Designing a minibinder for bacterial thiamine-phosphate synthase

The target is a bacterial thiamine-phosphate synthase, with this sequence: MKPEIDYSLYLVTDRDLMSTPTLEQAVEQAIEGGSTLIQLREKTASSLEFYQMAVTIKRLTDSHHIPLIINDRVDIALAVDTAGVHIGQSDLPAGIVRQIIGKNKILGVSVSSVAEAVKAKKDGADYLGVGAMFATGTKTDADLVTMNELRDIRSAVSLPIVVIGGINLTTIPSFVNTGIDGIAVASALISAKDITEAAKQLRASFSLTKGEEDV

The starting binder is: DDDDDDDDDDDEDRDENALRARVLRKQIRELYKEMKKNGVDDEELRRVAKILLRQLRKIERKAKEEKD

Modelled complex:
């Protein structure tokens, strides 16, 4: 049976951007502030380094009852027995990843169009990462998902949607009445001088987009 | 290192799924070799190896089915 996921505040890690001496400290502070889901993302680490970090972070997230998702590396997610994986369009096809991880692991898929969203649902995705929504360091405006495209994706599939790319206190209000289920945040959270306080603020800002009571 | 799974890949038409499966297979072998080289406990090493080898066979079976 798959775990039930709260997508509200989804930290995507980046050790090169963290404001803390260790990744464990950053993740713990984010959880204390209200992060509900953690994605471990390592692009330059060796396979063993990534595996060892995943073991360490999983111990931490388990102690707080927060799910851990591994970015790209299906093999590491299985070896560590994390809650699931998140993949992009240049990774293994979602249908193959679903077969590999089985029915009880969470599968997230990055999409930027209705066609990709519909295919991801058909292939067994549990949630979608829609983005990049706003410009980030290397992404240009020409590569961005528009608000109209987001609304079209929301209308086309019933899966949980998490928005990503340029998500911060300035951009979150743009998502009022869009029906998103959460925000995926990297630098605005992990680079903050006070990660716990930043998480509280991001979580509160997201709650305002839904019209729900802040808890 | 003469794996039956490699022989199957050599006989098929190449497609995007088969190429991606080869990348994952390489990552799996790299992880195993690094774990062994760094003295990871034998019991843990065998457990992880069993999990990853089963995943390799699933990838190869699925890629073959999509060829049809």
């Amino acid at each position: 049976m798959k775990p039930e996921i709260d997508y509200s505040l989804y930290l995507v890690t980046d050790r090169d951007l963290m404001s803390t001496p260790t990744l464990e400290q950053a993740v713990e502070q984010a959880i204390e502030g209200g992060s509900t889901l953690i994605q471990l993302r390592e692009k330059t680490a060796s396979s063993l380094e990534f595996y060892q970090m995943a073991v360490t972070i999983k111990r931490l997230t388990d102690s707080h009852h927060i799910p851990l998702i591994i970015n790209d590396r299906v093999d590491i997610a299985l070896a560590v027995d994390t809650a699931g994986v998140h993949i992009g369009q240049s990774d293994l096809p979602a249908g193959i990843v679903r077969q590999i991880i089985g029915k009880n692991k969470i599968l997230g898929v990055s999409v930027s169009s209705v066609a990709e969203a519909v295919k991801a649902k058909k292939d067994g995705a549990d949630y979608l990462g829609v983005g990049a929504m706003f410009a980030t360091g290397t992404k240009t405006d020409a590569d961005l998902v528009t608000m109209n495209e987001l609304r079209d994706i929301r209308s086309a599939v019933s899966l949980p949607i998490v928005v990503i790319g340029g998500i911060n206190l300035t951009t979150i209000p743009s998502f009022v009445n869009t029906g998103i289920d959460g925000i995926a945040v990297a630098s605005a959270l992990i680079s903050a001088k006070d990660i716990t306080e930043a998480a509280k603020q991001l979580r509160a800002s997201f709650s305002l987009t839904k019209g729900e009571e802040d808890v | 290192d003469d794996d039956d799974d490699d022989d199957d890949d050599d006989d098929e038409d190449r497609d995007e799924n088969a190429l991606r499966a080869r990348v994952l297979r390489k990552q799996i072998r790299e992880l195993y070799k690094e774990m062994k080289k760094n003295g990871v406990d034998d019991e843990e090493l065998r457990r992880v190896a069993k999990i990853l080898l089963r995943q390799l066979r699933k990838i190869e079976r699925k890629a073959k089915e999509e060829k049809d």

Every structure and every change in binding described here is a computer prediction, not a measurement.

Q: The starting design is the first baseline. What happens with lysine in place of Gln55, a residue on the binder's second helix that rests against the target's Leu78 and Ile100?

A: The modelled interface holds about level, so the baseline keeps its glutamine. Lysine still touches Leu78 but no longer Ile100. Its long carbon stem probably replaces enough of the old packing.

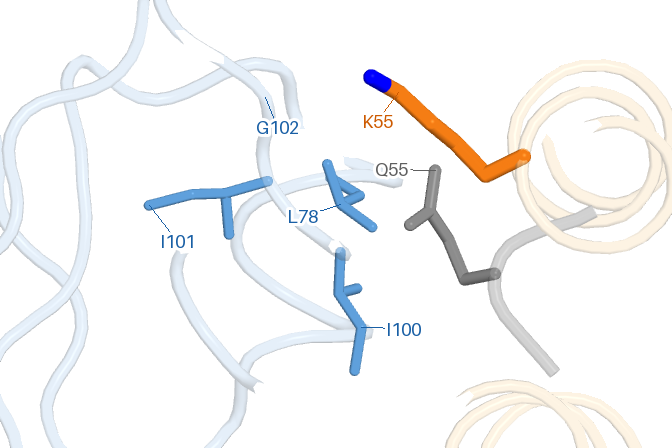
Lysine in place of Gln55 near the target's Leu78 and Ile100, with the old side chain gray, the new one orange and target residues blue. Here and below, any dashes link polar atoms that lie close in one sampled model; the text goes by what most predictions agree on, which may be fewer bonds.

Q: The binder's Leu24 and Gln27, on its first helix, touch the target's Leu92 and Arg73 respectively, while Glu44 on the second hydrogen-bonds to the target's Tyr51. What about tryptophan in place of Leu24, histidine in place of Gln27 and leucine in place of Glu44?

A: The modelled interface deteriorates, and the set is dropped. The binder's position becomes uncertain. Tryptophan may be too bulky, and leucine's side chain cannot hydrogen-bond, but this round cannot separate the three effects.

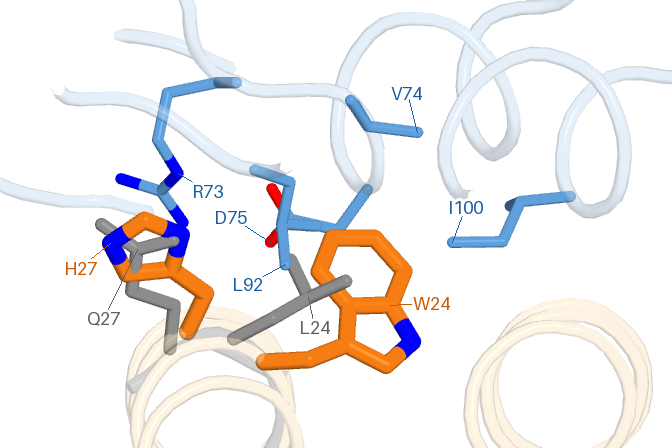
Tryptophan in place of Leu24 and histidine in place of Gln27, overlaid on the earlier pose near the target's Arg73, Asp75 and Leu92.

Q: The binder's Glu34 hydrogen-bonds to the backbone of the target's Leu48, Met35 lies against the target's Tyr51, and Ile59 meets its Ile100. How does the design fare with lysine in place of Glu34, leucine in place of Met35 and alanine in place of Ile59?

A: A large deterioration of the modelled interface rules this out. No dependable pose emerges. Lysine cannot accept a hydrogen bond as glutamate does, and alanine offers little packing surface, though neither is tested alone.

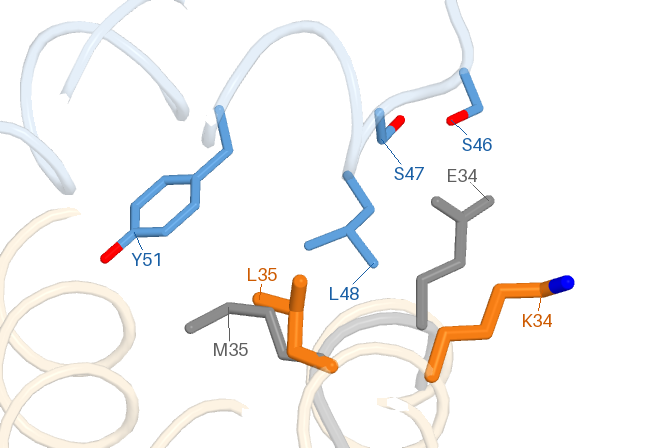
Lysine in place of Glu34 and leucine in place of Met35, overlaid on the earlier pose near the target's Ser47, Leu48 and Tyr51.

Q: What does histidine in place of Gln27 do by itself, where the glutamine leans on the target's Arg73?

A: The modelled interface improves greatly, and this becomes the baseline. Histidine keeps the contact with Arg73 and adds a hydrogen bond to it. The likely advantage is a rigid ring that can both lie against arginine and accept a bond from it. The second round's loss therefore seems to come from the accompanying substitutions.

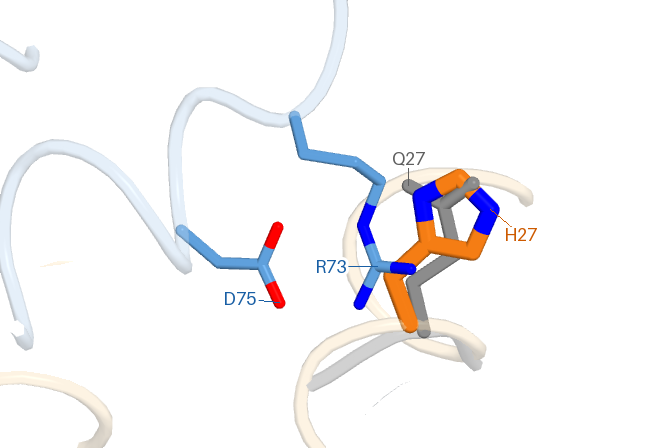
Histidine in place of Gln27, with the target's Arg73 and Asp75.

Q: In this baseline, Asn17 on the binder's first helix only grazes the target's Pro93. What follows from alanine in place of Asn17?

A: The modelled interface deteriorates, so asparagine stays. Alanine brushes the target's Ile96 instead. Such faint contacts do not explain the loss.

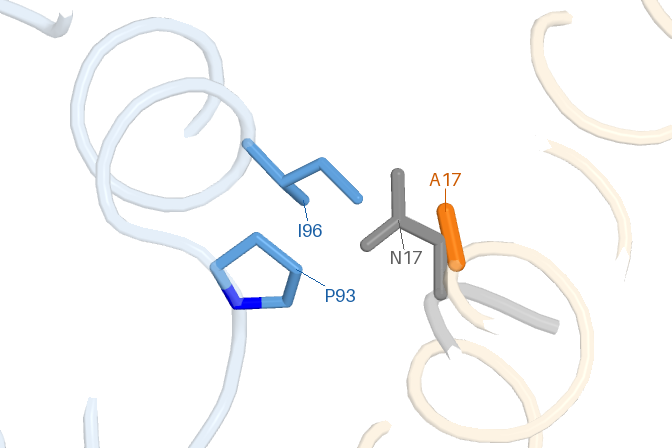
Alanine in place of Asn17, with the target's Pro93 and Ile96.

Q: The binder's Glu44 both touches and hydrogen-bonds to the target's Tyr51. What is the effect of arginine in place of Glu44?

A: The modelled interface deteriorates sharply, and glutamate is retained. The variant cannot be placed reliably on the target. A carboxylate is a good acceptor for a tyrosine hydroxyl, so a longer, positively charged donor probably disrupts that pairing.

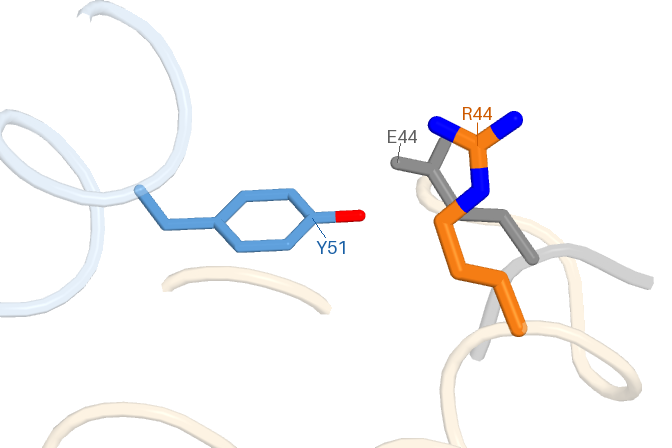
Arginine in place of Glu44, overlaid on the earlier pose beside the target's Tyr51.

Q: How about leucine in place of His27, the binder residue that rests on and bonds to the target's Arg73?

A: Histidine stays, because the modelled interface deteriorates severely. The prediction settles on no clear arrangement. Leucine has comparable bulk but no polar side-chain atoms, which suggests that this charged patch needs a hydrogen-bonding partner.

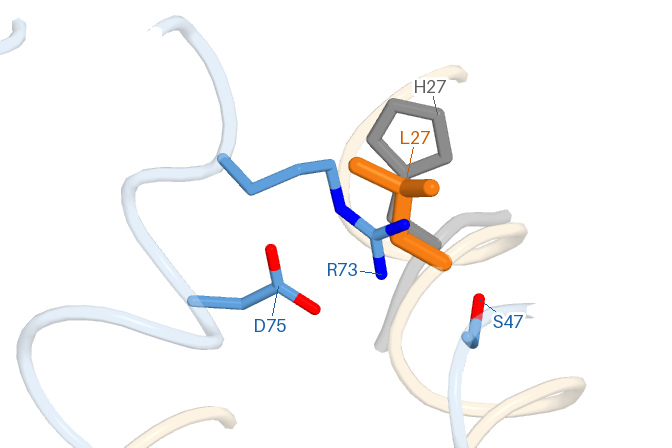
Leucine in place of His27, overlaid on the earlier pose near the target's Arg73 and Asp75.

Q: Leu52, on the binder's second helix, makes only glancing contact with the target's Asp75. What comes of tyrosine in place of Leu52?

A: The modelled interface deteriorates a great deal, and the substitution is discarded. There is no trustworthy pose to inspect. The larger ring may crowd the target or the binder's own helices; light contact need not mean spare room.

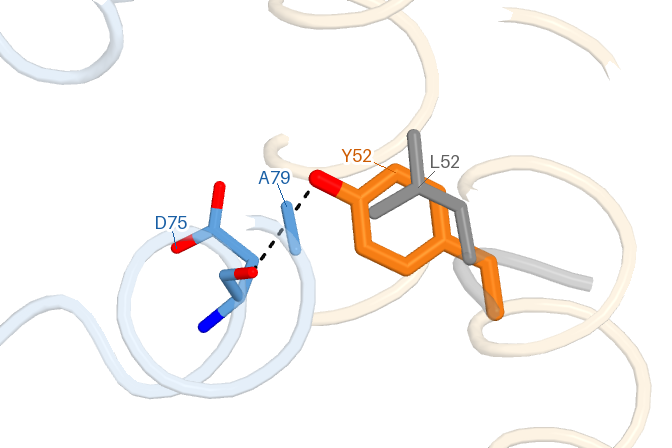
Tyrosine in place of Leu52, with the target's Asp75 and Ala79.

Q: Leu31, on the binder's first helix, nestles against the target's Ser47 and Tyr51. What happens with alanine in place of Leu31?

A: Here the modelled interface deteriorates steeply, so leucine remains. The docking becomes uncertain. Cutting the side chain to a methyl group probably leaves a gap where leucine covered the tyrosine.

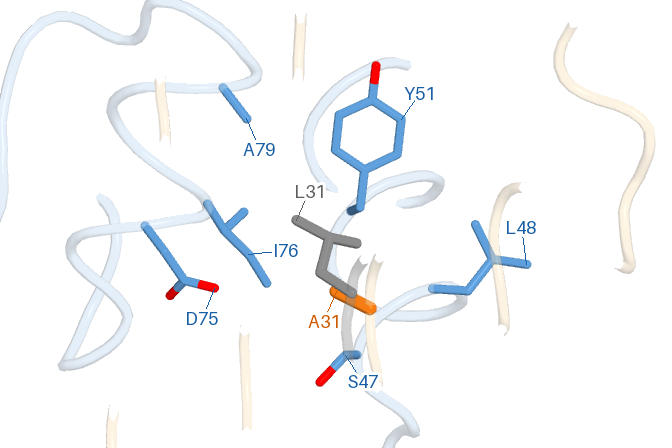
Alanine in place of Leu31, overlaid on the earlier pose near the target's Ser47, Tyr51 and Ile76.

Q: The binder's Glu34 now hydrogen-bonds to the target's Ser46 and the backbone of its Ser47 and Leu48. Glu44 bonds to the target's Tyr51, and Lys62, on the second helix, touches its Ile96 and Gln99. What about aspartate in place of Glu34, tyrosine in place of Glu44 and tyrosine in place of Lys62?

A: The modelled interface deteriorates heavily, leaving the baseline unchanged. No convincing pose is found. Aspartate keeps the charge but may be too short to reach the target's backbone, and position 44 loses its carboxylate. The blame cannot be apportioned.

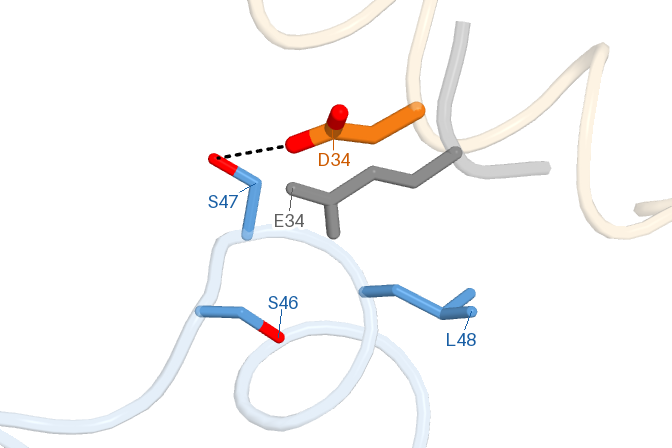
Aspartate in place of Glu34, with the target's Ser46, Ser47 and Leu48.

Q: Arg47, on the binder's second helix, hydrogen-bonds to the target's Tyr51 and the backbone of its Ala79. What results from asparagine in place of Arg47, with valine in place of both Leu31 and Glu34, the binder residues beside the target's Ser47?

A: The result is a major deterioration of the modelled interface, and none is kept. The binder's placement is unresolved. All three side chains get shorter, so packing and hydrogen bonds may be lost together.

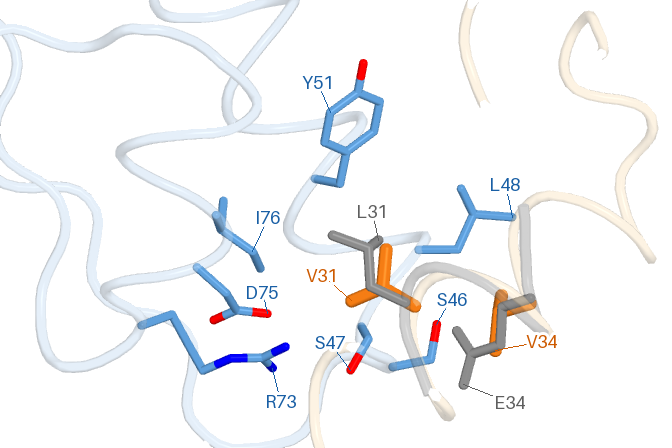
Valine in place of Leu31 and Glu34, overlaid on the earlier pose near the target's Ser47, Leu48 and Tyr51.

Q: Arg20, on the binder's first helix, bonds to the target's loop backbone at Gln89 and Asp91. On the second helix, Val48 touches the target's Tyr51 and Ala79, and Gln55 its Asp75, Leu78 and Ile100. How do glutamine in place of Arg20, leucine in place of Val48 and tyrosine in place of Gln55 fare?

A: Together they make the modelled interface deteriorate drastically, and they are set aside. No pose is well supported. Glutamine lacks arginine's reach toward backbone carbonyls, and the other two add bulk, so several causes are plausible.

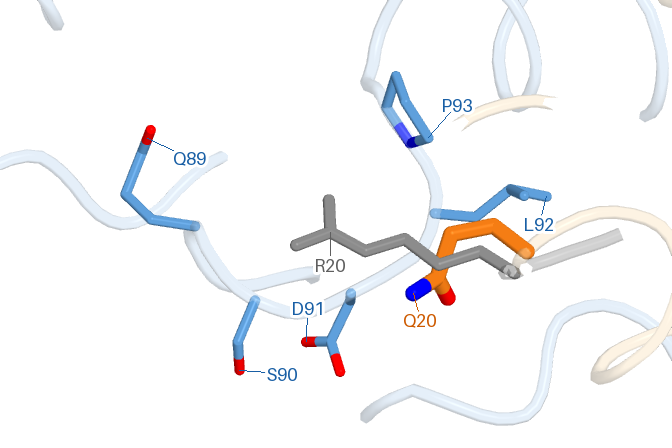
Glutamine in place of Arg20, overlaid on the earlier pose near the target's Gln89, Ser90 and Asp91.

Q: Asp1, in the binder's opening loop, has no lasting target contact. Lys58, on the second helix, touches the target's Ile100 and bonds to its backbone, while Lys62 meets its Ile96 and Gln99. What about serine in place of Asp1, glutamate in place of Lys58 and tyrosine in place of Lys62?

A: The modelled interface improves, and all three enter the baseline. Glu58 still touches Ile100, but trades the old bond for hydrogen bonds to Gln99, one involving backbone. Tyr62 lies against Ile96 and Gln99, and Ser1 makes no steady contact. The new bonds and the broad aromatic face are both plausible contributors, though neither is isolated.

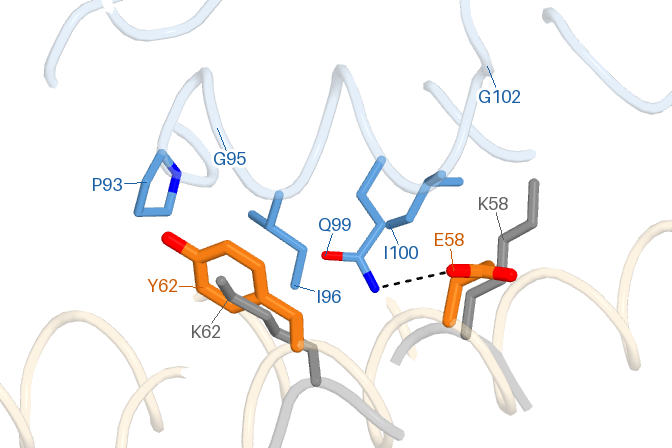
Glutamate in place of Lys58 and tyrosine in place of Lys62, with the target's Ile96, Gln99 and Ile100.

Q: The binder's Gln55 now also hydrogen-bonds to the backbone of the target's Asp75. On the first helix, Asn17 and Ala21 skim the target's Pro93 and Leu92 respectively. What happens with alanine in place of Asn17, valine in place of Ala21 and arginine in place of Gln55?

A: The modelled interface deteriorates strongly, so the baseline stands. Neither Ala17 nor Val21 holds a target contact. Arg55 touches Leu78 but bonds to the backbone of Ile100 instead of Asp75. The binder's Leu52 and Ile59 gain contacts, while Ile51 leaves the target's Ala79 and Glu58 loses a bond to Gln99, suggesting a shifted second helix.

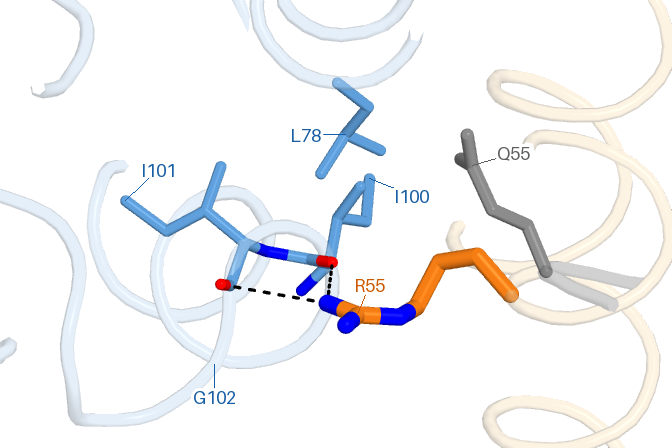
Arginine in place of Gln55 near the target's Leu78 and Ile100, with the old binder overlaid on the new pose.

Q: And arginine in place of Gln55 alone, where glutamine bonds to the target's Asp75 and touches Leu78 and Ile100?

A: The modelled interface deteriorates, though less than with all three substitutions, and glutamine stays. Arginine again bonds to the backbone of Ile100, and the same Ile51 and Glu58 contacts disappear. Lysine was tolerated before glutamine had its bond to Asp75, so the trouble may be that arginine's large head group trades this bond for one that displaces its neighbors.

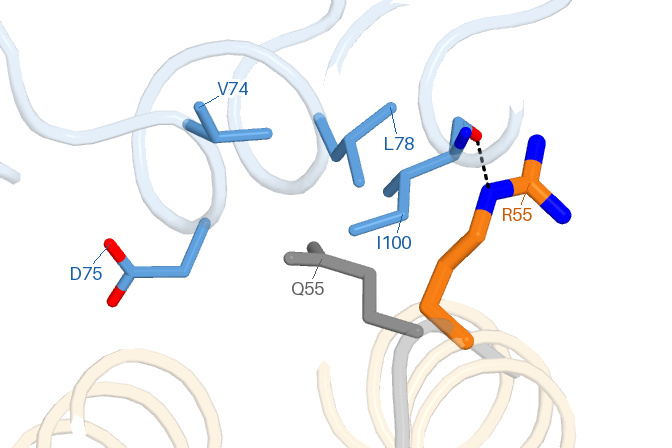
Arginine in place of Gln55, with the target's Asp75, Leu78 and Ile100.

Q: Ile51, on the binder's second helix, sits against the target's Leu78 and Ala79, while Asp2 and Glu66, near the binder's ends, make no steady contact. What about phenylalanine in place of Asp2, leucine in place of Ile51 and valine in place of Glu66?

A: This set is not kept, as the modelled interface deteriorates. Leu51 only brushes the two target residues, and the other new side chains remain out of contact. Isoleucine's branching may fit this nonpolar patch better, though the distant substitutions could also matter.

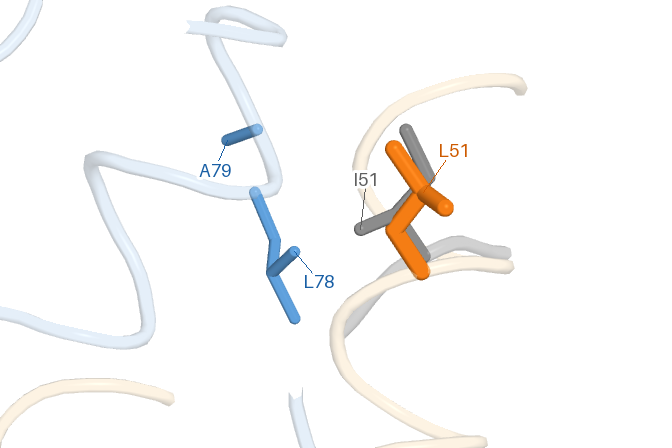
Leucine in place of Ile51, with the target's Leu78 and Ala79.

Q: Ile28, on the binder's first helix, touches the target's Asp75. Glu34 bonds to the backbone of the target's Ser47 and Leu48, and Tyr62 covers its Ile96 and Gln99. What follows from valine in place of Ile28, alanine in place of Glu34 and methionine in place of Tyr62?

A: The modelled interface deteriorates badly, and the baseline holds. The pose is no longer reliable. Alanine cannot make glutamate's side-chain bonds, and the other two offer less surface, so the loss may be shared.

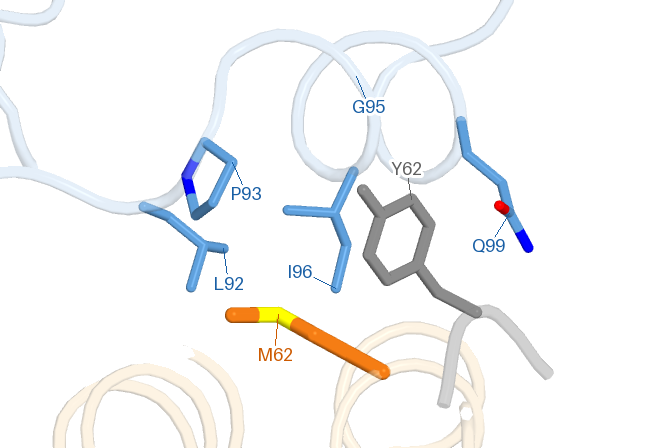
Methionine in place of Tyr62, overlaid on the earlier pose near the target's Ile96 and Gln99.

Q: Asp6, in the binder's opening loop, has no persistent contact with the target. What does serine in place of Asp6 do?

A: The modelled interface is essentially unchanged, and the baseline keeps aspartate. Serine makes no steady contact either, which probably explains the indifference.

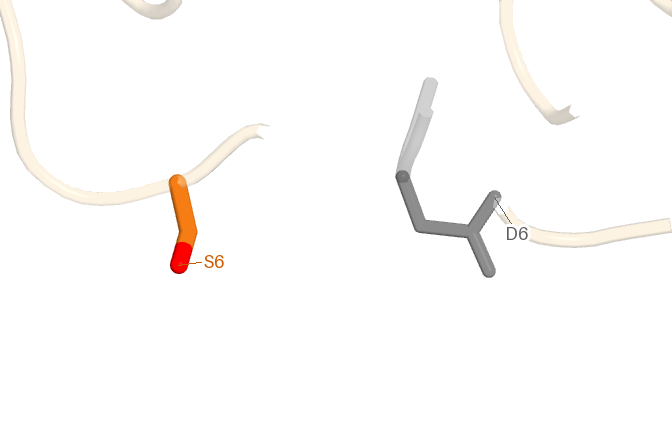
Serine in place of Asp6, with the old binder overlaid on the new pose and no target residue close enough to draw.

The best design overall carries Ser1, His27, Glu58 and Tyr62, and its modelled interface is confidently placed and greatly improved over the start. Its sequence is: SDDDDDDDDDDEDRDENALRARVLRKHIRELYKEMKKNGVDDEELRRVAKILLRQLREIERYAKEEKD

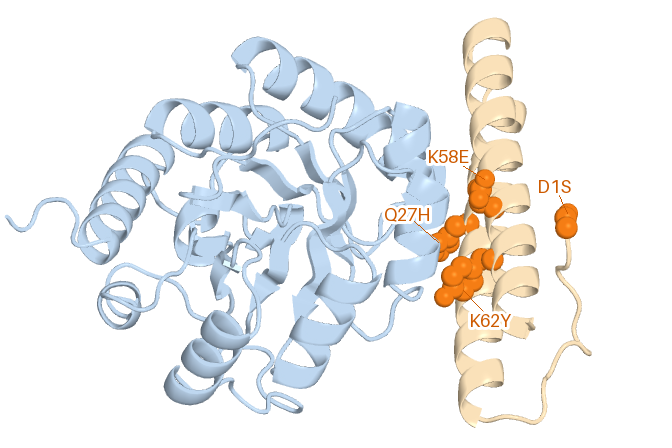
The final complex, with the target pale blue, the binder pale orange and side chains that differ from the start as orange spheres.

The predictions favor a binder whose two helices combine close packing with well-placed hydrogen bonds. Single substitutions give the clearest support for histidine at 27 against the target's Arg73, leucine at 31 and glutamate at 44 against its Tyr51, and glutamine at 55 beside its Asp75 and Leu78. They also favor keeping the binder's Asn17 and Leu52, despite their sparse contacts.

Grouped substitutions point less firmly to glutamate at 34 for the backbone of the target's Ser47 and Leu48, arginines at 20 and 47 for its Asp91 loop and Tyr51 respectively, and isoleucine at 51 on its Leu78 and Ala79. They also suggest glutamate at 58 and tyrosine at 62 around the target's Ile96, Gln99 and Ile100.

The predictions disfavor a nonpolar side chain at 27, a small one at 31, a bulky ring at 52, and arginine at 44 or 55. The binder's acidic opening loop appears to contribute little directly.